The target was ADP-ribose pyrophosphatase YjhB, a NUDIX family protein from Geodermatophilaceae.

Target sequence: MLSSTDGWTACDQGHRHWGRAGAAGLLIHRDGPDGVELLLQHRAWWSHHGGTWGTPGGALHAGEAPADGALREVREELGLTAADVVLGAQSVDDHGGWAYTTVLARPVRRFEAVELRLDGESDGVAWVPLAGLSAVVLHPGLAASLDRLRPLLGDGAAPPPTAG

Starting minibinder sequence: DLEKFLKELAKKFAKELNERFRKVFPNREELPWSLFSVNVFKKDGRLNLRVKPFVDVDDLPDEDFELYRKTAKEVYKELKEELKKLQ

Predicted structure:
């Protein structure tokens, strides 16, 4: 059953977005041998921005906090739960009348992408090095957010995460 | 030869996609919703399938998008199963 917030809405810039209560995704990142790695999924060709790499996520339910929505989507799409991650900072991409919240997280334990389950909305998942992002086609929202996200990922002077 | 076989399989899959989408969207003759670029290739010892539609999915009205998505998931699953039988 579709929730009352599943649907298209327009932002103040006239672009349409899925999720009448906004959307959120979980940007899981870890330290790898060649620097920070991001857990990204390859979007199915029938999806909006199909064929691009982006954060797992989706539309928020009414009144749902972005962290709760991001974790819900990751559980549904990849089988990861709140026990698998430590939540960190949030980055809001506010379009006026619609917003996408990226919730940063670190894995509690190291896991490889092959261990994850996929539902039918993506056709791949991988740890992608931050230094190698120019070699893949990114979801436009992620690409537009990188300058804001990089300091939070430890690629700059970002403050330490407050998770405990 | 393998390359010729994969190219013919890609043509077959593209035709199957085209036929399926023409049935679902019969009144959309001006739209490339039934046109797909299909590549069948071998990676890590397994046959893989890549589909690129000519339509910009983001330009679809809501009801057309949901029908497109449902149709795409169904036929993609069928093609992947067919591909799996060839391994």

Binding was never measured; all structures and outcomes described here were computational predictions.

## Mutant 1: F36Y

F36Y was predicted to bind far worse than the starting design. Phe36, in the binder's first strand, had rested against target Trp45, but with tyrosine there the complex could not be modelled reliably. The only addition was a hydroxyl, which may have been costly to bury in nonpolar surroundings. The starting sequence remained the working design.

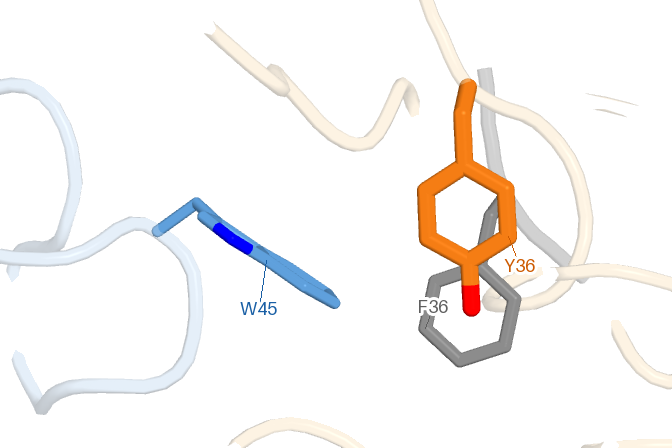
F36Y beside target Trp45, with the old side chain in gray, the new one in orange and the target in blue. Throughout, dashed lines are the polar contacts of just the one model drawn; the text goes by what most predictions agree on, which may be fewer bonds.

## Mutant 2: V51T, V57A, Y68R

Together, V51T, V57A and Y68R underperformed badly in silico and were dropped. In the binder, Val51 of the second strand had touched target Trp45, loop residue Val57 had touched Trp46, and Tyr68 of the second helix had reached both. The mutant had no dependable placement on the target. Each mutation shrank a side chain or made it more polar, so poorer hydrophobic cover for the tryptophans was a plausible cause.

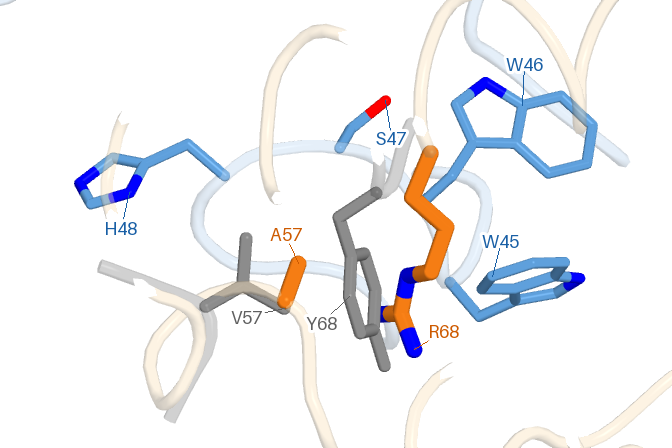
V57A and Y68R with target Trp45, Trp46, Ser47 and His48.

## Mutant 3: D62E, F65Q, R69D

Combining D62E, F65Q and R69D in the second helix was expected to reduce affinity sharply, and the working design stood. Binder Asp62 had hydrogen-bonded to target Trp8 and paired with Arg16, Phe65 had leaned on target His48, and Arg69 had lain against target Trp46 while pairing with Glu121. No convincing complex emerged afterwards. Losing an aromatic ring or placing an acid near Glu121 could each have hurt, but their effects were not separated.

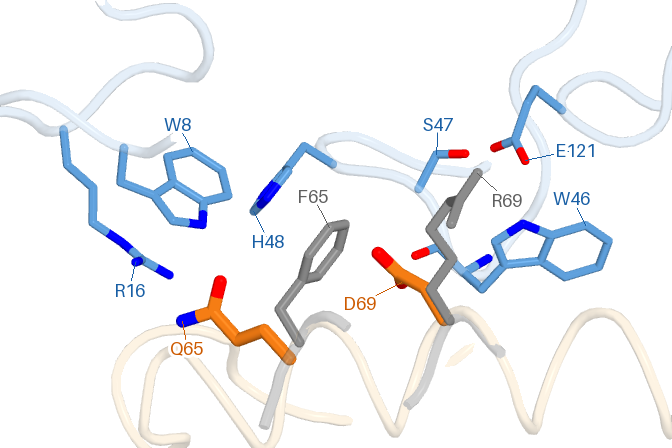
R69D and F65Q, laid onto the earlier design's pose, near target Trp46, His48 and Glu121.

## Mutant 4: E66K

E66K, in the second helix, was predicted to improve binding, and this mutant became the working design. Glutamate had only grazed target Trp18, whereas lysine lay against both Trp18 and Asp6. Its methylene chain probably suited the indole, and its positive charge the nearby acid, although no salt bridge to Asp6 was seen.

Elsewhere in the binder, Val57 reached target His48, the Leu60 backbone hydrogen-bonded to Trp8, and Asp62 met Gly7. Asp62 lost its salt bridge to target Arg16, and Tyr68 its contact with target Trp45.

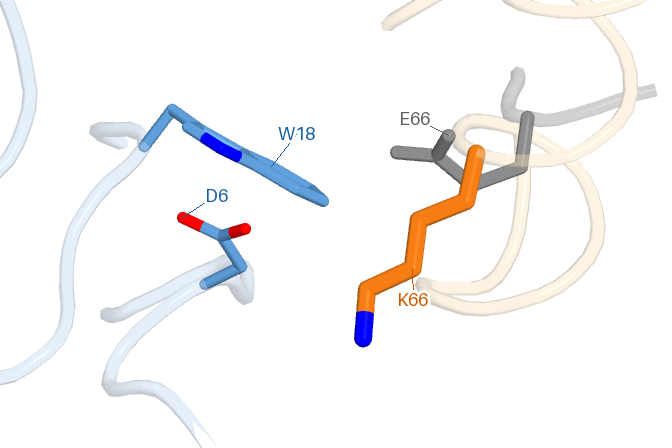
E66K with target Asp6 and Trp18.

## Mutant 5: D62G

D62G gave a poorer predicted binder and was not kept. Asp62, in the binder's second helix, had touched target Gly7, hydrogen-bonded to the Trp8 backbone and formed a salt bridge with Arg20. Glycine merely brushed target Trp8 and Trp18. The missing carboxylate was the likely explanation, perhaps compounded by a more flexible helix.

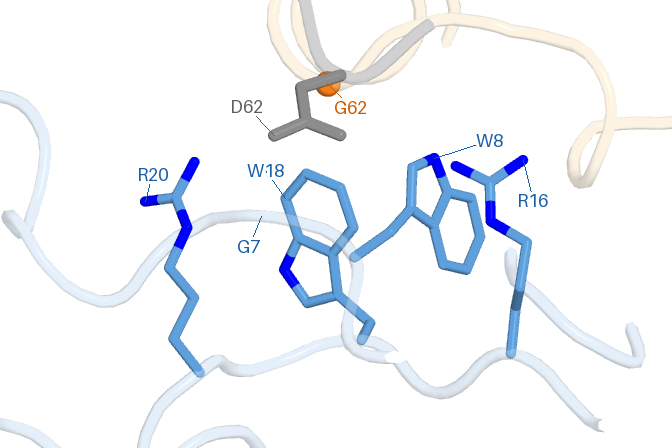
D62G with target Gly7, Trp8, Trp18 and Arg20.

## Mutant 6: A72G, K73R, Y76Q

The second-helix mutations A72G, K73R and Y76Q outperformed the working design in silico and were all carried forward. Ala72 and Tyr76 had each contacted target Trp45 and Trp46. Gly72 scarcely reached either, but Gln76 hydrogen-bonded to Trp45 while staying against Trp46. Arg73 kept the lysine's contact with Trp46 and added a salt bridge to target Glu121.

Binder Phe21 also regained contact with Trp45 as Pro53 drew away from it, and the Leu60 backbone hydrogen-bonded to target Arg16. The new polar interactions may have outweighed the lost packing, though no single mutation could be credited.

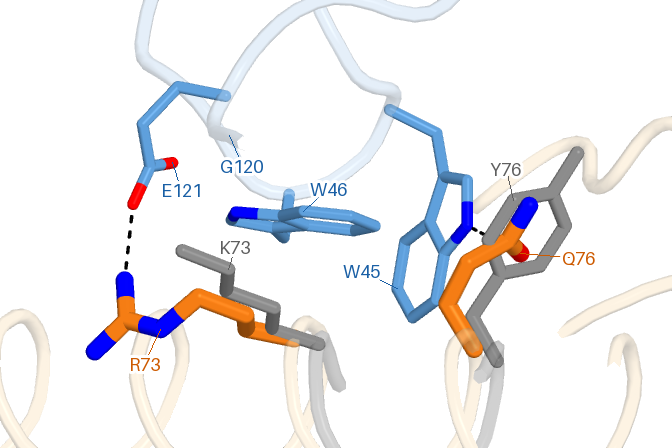
K73R and Y76Q with target Trp45, Trp46 and Glu121.

## Mutant 7: Q76R

Q76R was predicted to impair binding severely, so glutamine stayed. Arginine at this helical position preserved the contact with target Trp46, and gained a hydrogen bond to the Ser122 backbone and a salt bridge with Asp123. It gave up the hydrogen bond to target Trp45, however, which suggested that engaging this tryptophan was worth more than the new polar contacts.

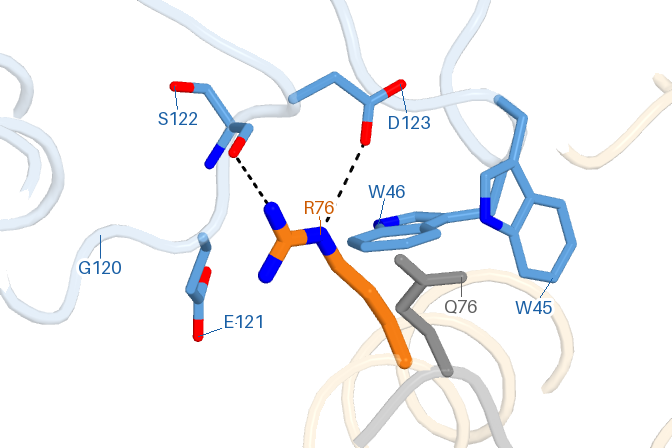
Q76R with target Trp45, Trp46, Ser122 and Asp123.

## Mutant 8: D58E

The loop mutation D58E was expected to enhance affinity and joined the working design. Aspartate had hydrogen-bonded to target His48 and, through its own backbone, to Arg16. Glutamate kept a hydrogen bond to His48 and nestled against target Trp8, Arg16 and His48. The extra methylene apparently allowed a closer fit, enough to offset the loss of the backbone hydrogen bonds from binder positions 58 and 60 to Arg16.

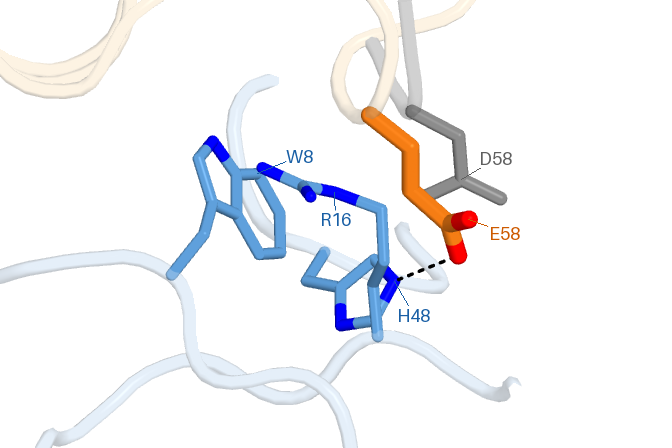
D58E with target Trp8, Arg16 and His48.

## Mutant 9: P53D, R73H, Q76K

With P53D, R73H and Q76K, the design became a much poorer predicted binder, and the set was discarded. In the second strand, Asp53 pressed against target Trp45, which proline had hardly reached. In the second helix, His73 left target Trp46 for Gly120, while Lys76 stayed on Trp46 but hydrogen-bonded to the target's Ser122 backbone instead of Trp45. That exchange echoed Q76R, although a carboxylate against an indole or the loss of Arg73 could also have been responsible.

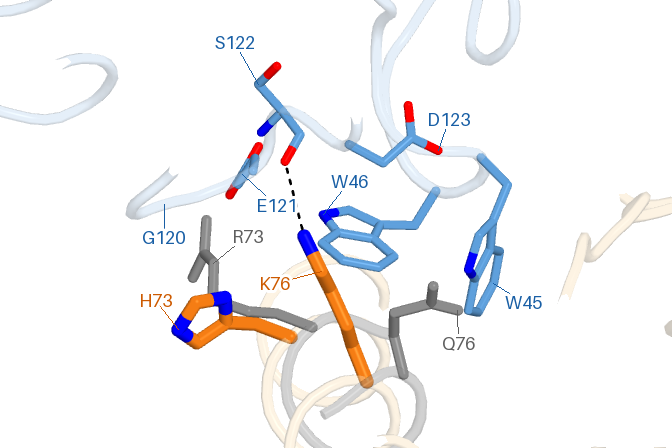
Q76K and R73H with target Trp45, Trp46, Gly120 and Ser122.

## Mutant 10: S34G

S34G left predicted binding essentially unchanged and was not adopted. Neither serine nor glycine at this binder loop position made lasting contact with the target, so removing the side chain presumably cost the interface little.

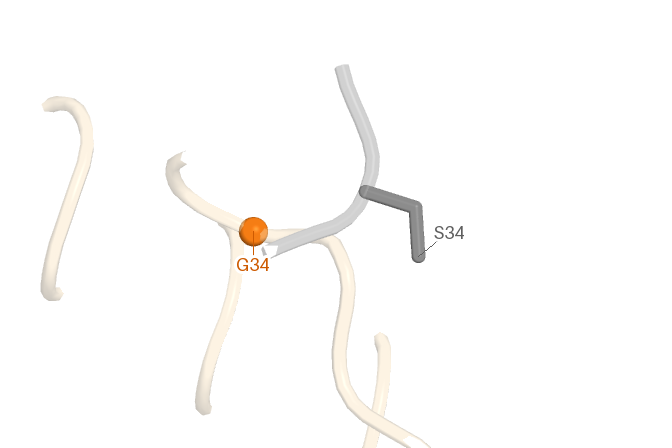
S34G, with no target residue near enough to be drawn.

## Mutant 11: V51T, V57T, F65Y

The mutant carrying V51T, V57T and F65Y was predicted to bind far worse and was set aside. Binder Thr51 still met target Trp45, but Thr57 only skimmed Trp8, Trp46 and His48, where valine had sat against Trp8 and His48. Tyr65 retained the phenylalanine's contacts with target Trp8 and Trp18 but lost His48.

Along the binder's second helix, Tyr68 gained a hydrogen bond to the target's Trp46 backbone, Arg73 touched Glu121, and Gln76 switched its hydrogen bond from Trp45 to Trp46. Each mutation put a hydroxyl on a nonpolar interface side chain, which may have unsettled the fit.

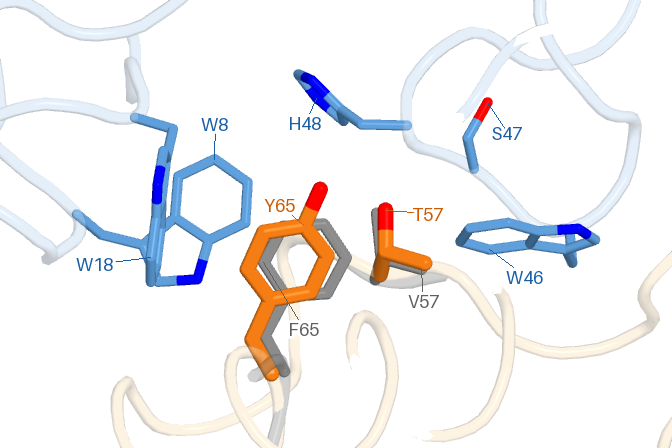
F65Y and V57T with target Trp8, Trp18, Trp46 and His48.

## Mutant 12: V51I

V51I performed about as well as the working design in silico, and valine was retained. Both side chains reached from the second strand to target Trp45. The position seemed to tolerate a slightly larger branched hydrocarbon without profiting from it.

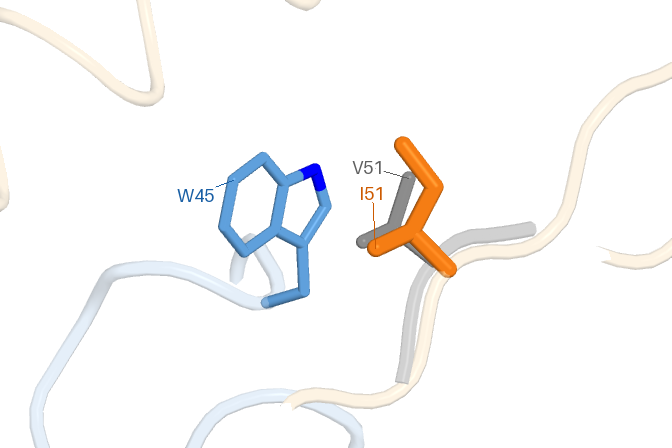
V51I beside target Trp45.

## Mutant 13: F36I, P53E, Q76Y

Affinity was expected to fall with F36I, P53E and Q76Y, and none was kept. In the binder's strands, Ile36 lost the phenylalanine's steady contact with target Trp45, while Glu53 brought an acidic side chain against that ring. Tyr76, the original helix residue, touched target Trp45 and Trp46 without the glutamine's hydrogen bond. All three changed the surroundings of Trp45, so the cost could not be assigned to one.

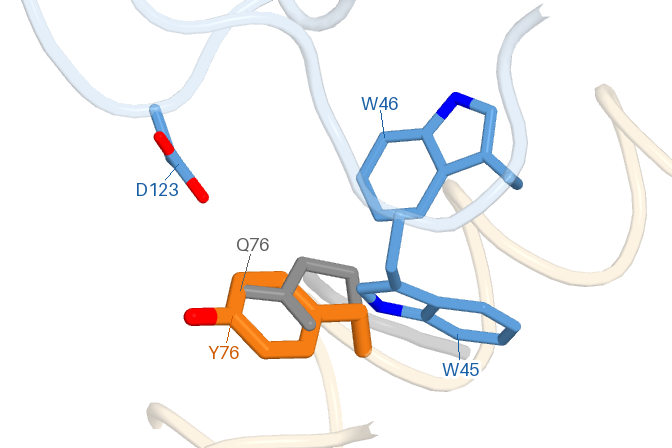
Q76Y with target Trp45, Trp46 and Asp123.

## Mutant 14: F65M

F65M underperformed by a wide margin in silico and was rejected. From the second helix, Phe65 had contacted target Trp8, Trp18 and His48; with methionine, no trustworthy binding arrangement was found. Hydrophobicity alone appeared insufficient, perhaps because a flexible thioether could not replace a flat, rigid ring among these aromatic side chains.

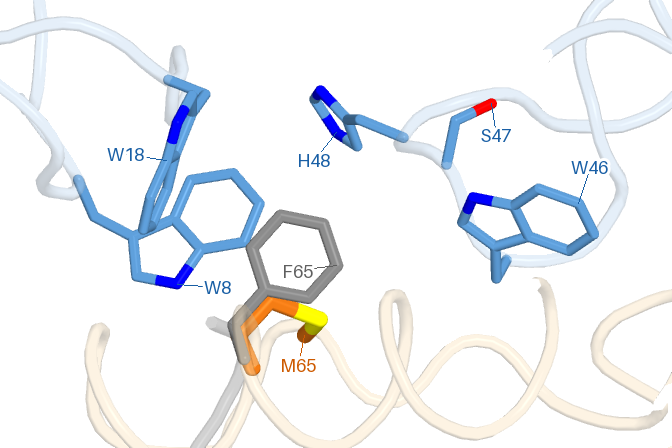
F65M, laid onto the earlier design's pose, with target Trp8, Trp18 and His48.

## Mutant 15: V57Y, L60F, F65R

V57Y, L60F and F65R together were predicted to impair binding greatly, leaving the working design unchanged. In the binder's loop, Val57 had contacted target Trp8 and His48, and the Leu60 backbone had hydrogen-bonded to Trp8. The mutant could not be placed on the target with any certainty. Replacing Phe65 was a likely contributor, given F65M, but the bulkier loop residues may also have crowded the site.

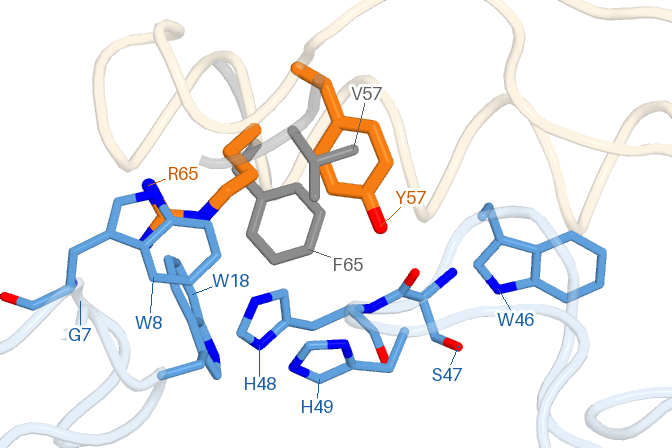
F65R and V57Y, laid onto the earlier design's pose, with target Trp8, Trp18, Trp46 and His48.

## What the predictions favored

The best design was mutant 8, which carried D58E, E66K, A72G, K73R and Y76Q. It was predicted to bind far better than the starting design, and its interface was modelled with confidence.

Final sequence: DLEKFLKELAKKFAKELNERFRKVFPNREELPWSLFSVNVFKKDGRLNLRVKPFVDVEDLPDEDFKLYRKTGREVQKELKEELKKLQ

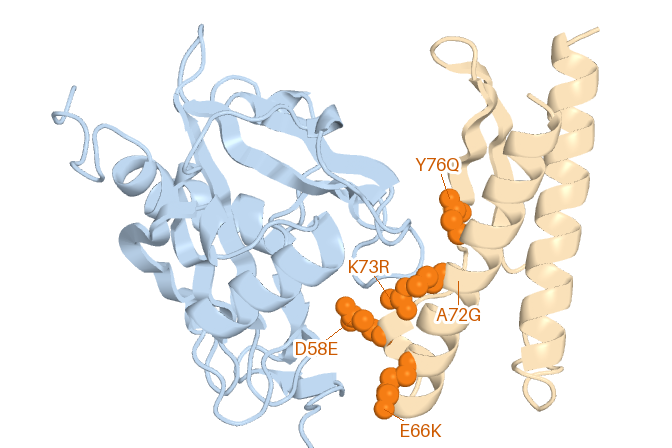
The final complex, with the target in pale blue, the binder in pale orange and the side chains that differ from the start as orange spheres.

The predictions favored a binder that covered two aromatic patches on the target. At the first, target Trp45 was met by the binder's nonpolar Leu17, Phe21, Phe36 and Val51, with isoleucine also acceptable at 51. Target Trp46 lay against binder Tyr68, Arg69, Arg73 and Gln76. Glutamine at 76, hydrogen-bonded to Trp45, was clearly preferred to arginine, while lysine and tyrosine fared worse in combination with other mutations.

At the second patch, around target Trp8, Trp18 and His48, the favored binder had phenylalanine at 65, a small nonpolar valine at 57 and a backbone hydrogen bond from Leu60. Charged binder residues completed the fit: glutamate at 58 reaching His48, aspartate at 62 pairing with target Arg20, and lysine at 66 beside target Asp6 and Trp18.

The predictions argued against replacing Phe65, removing the Asp62 side chain, adding hydroxyls to the nonpolar residues facing either patch, or trading the hydrogen bond to Trp45 for polar contacts elsewhere. Acids at binder position 53 also looked unpromising, though they were never tested alone.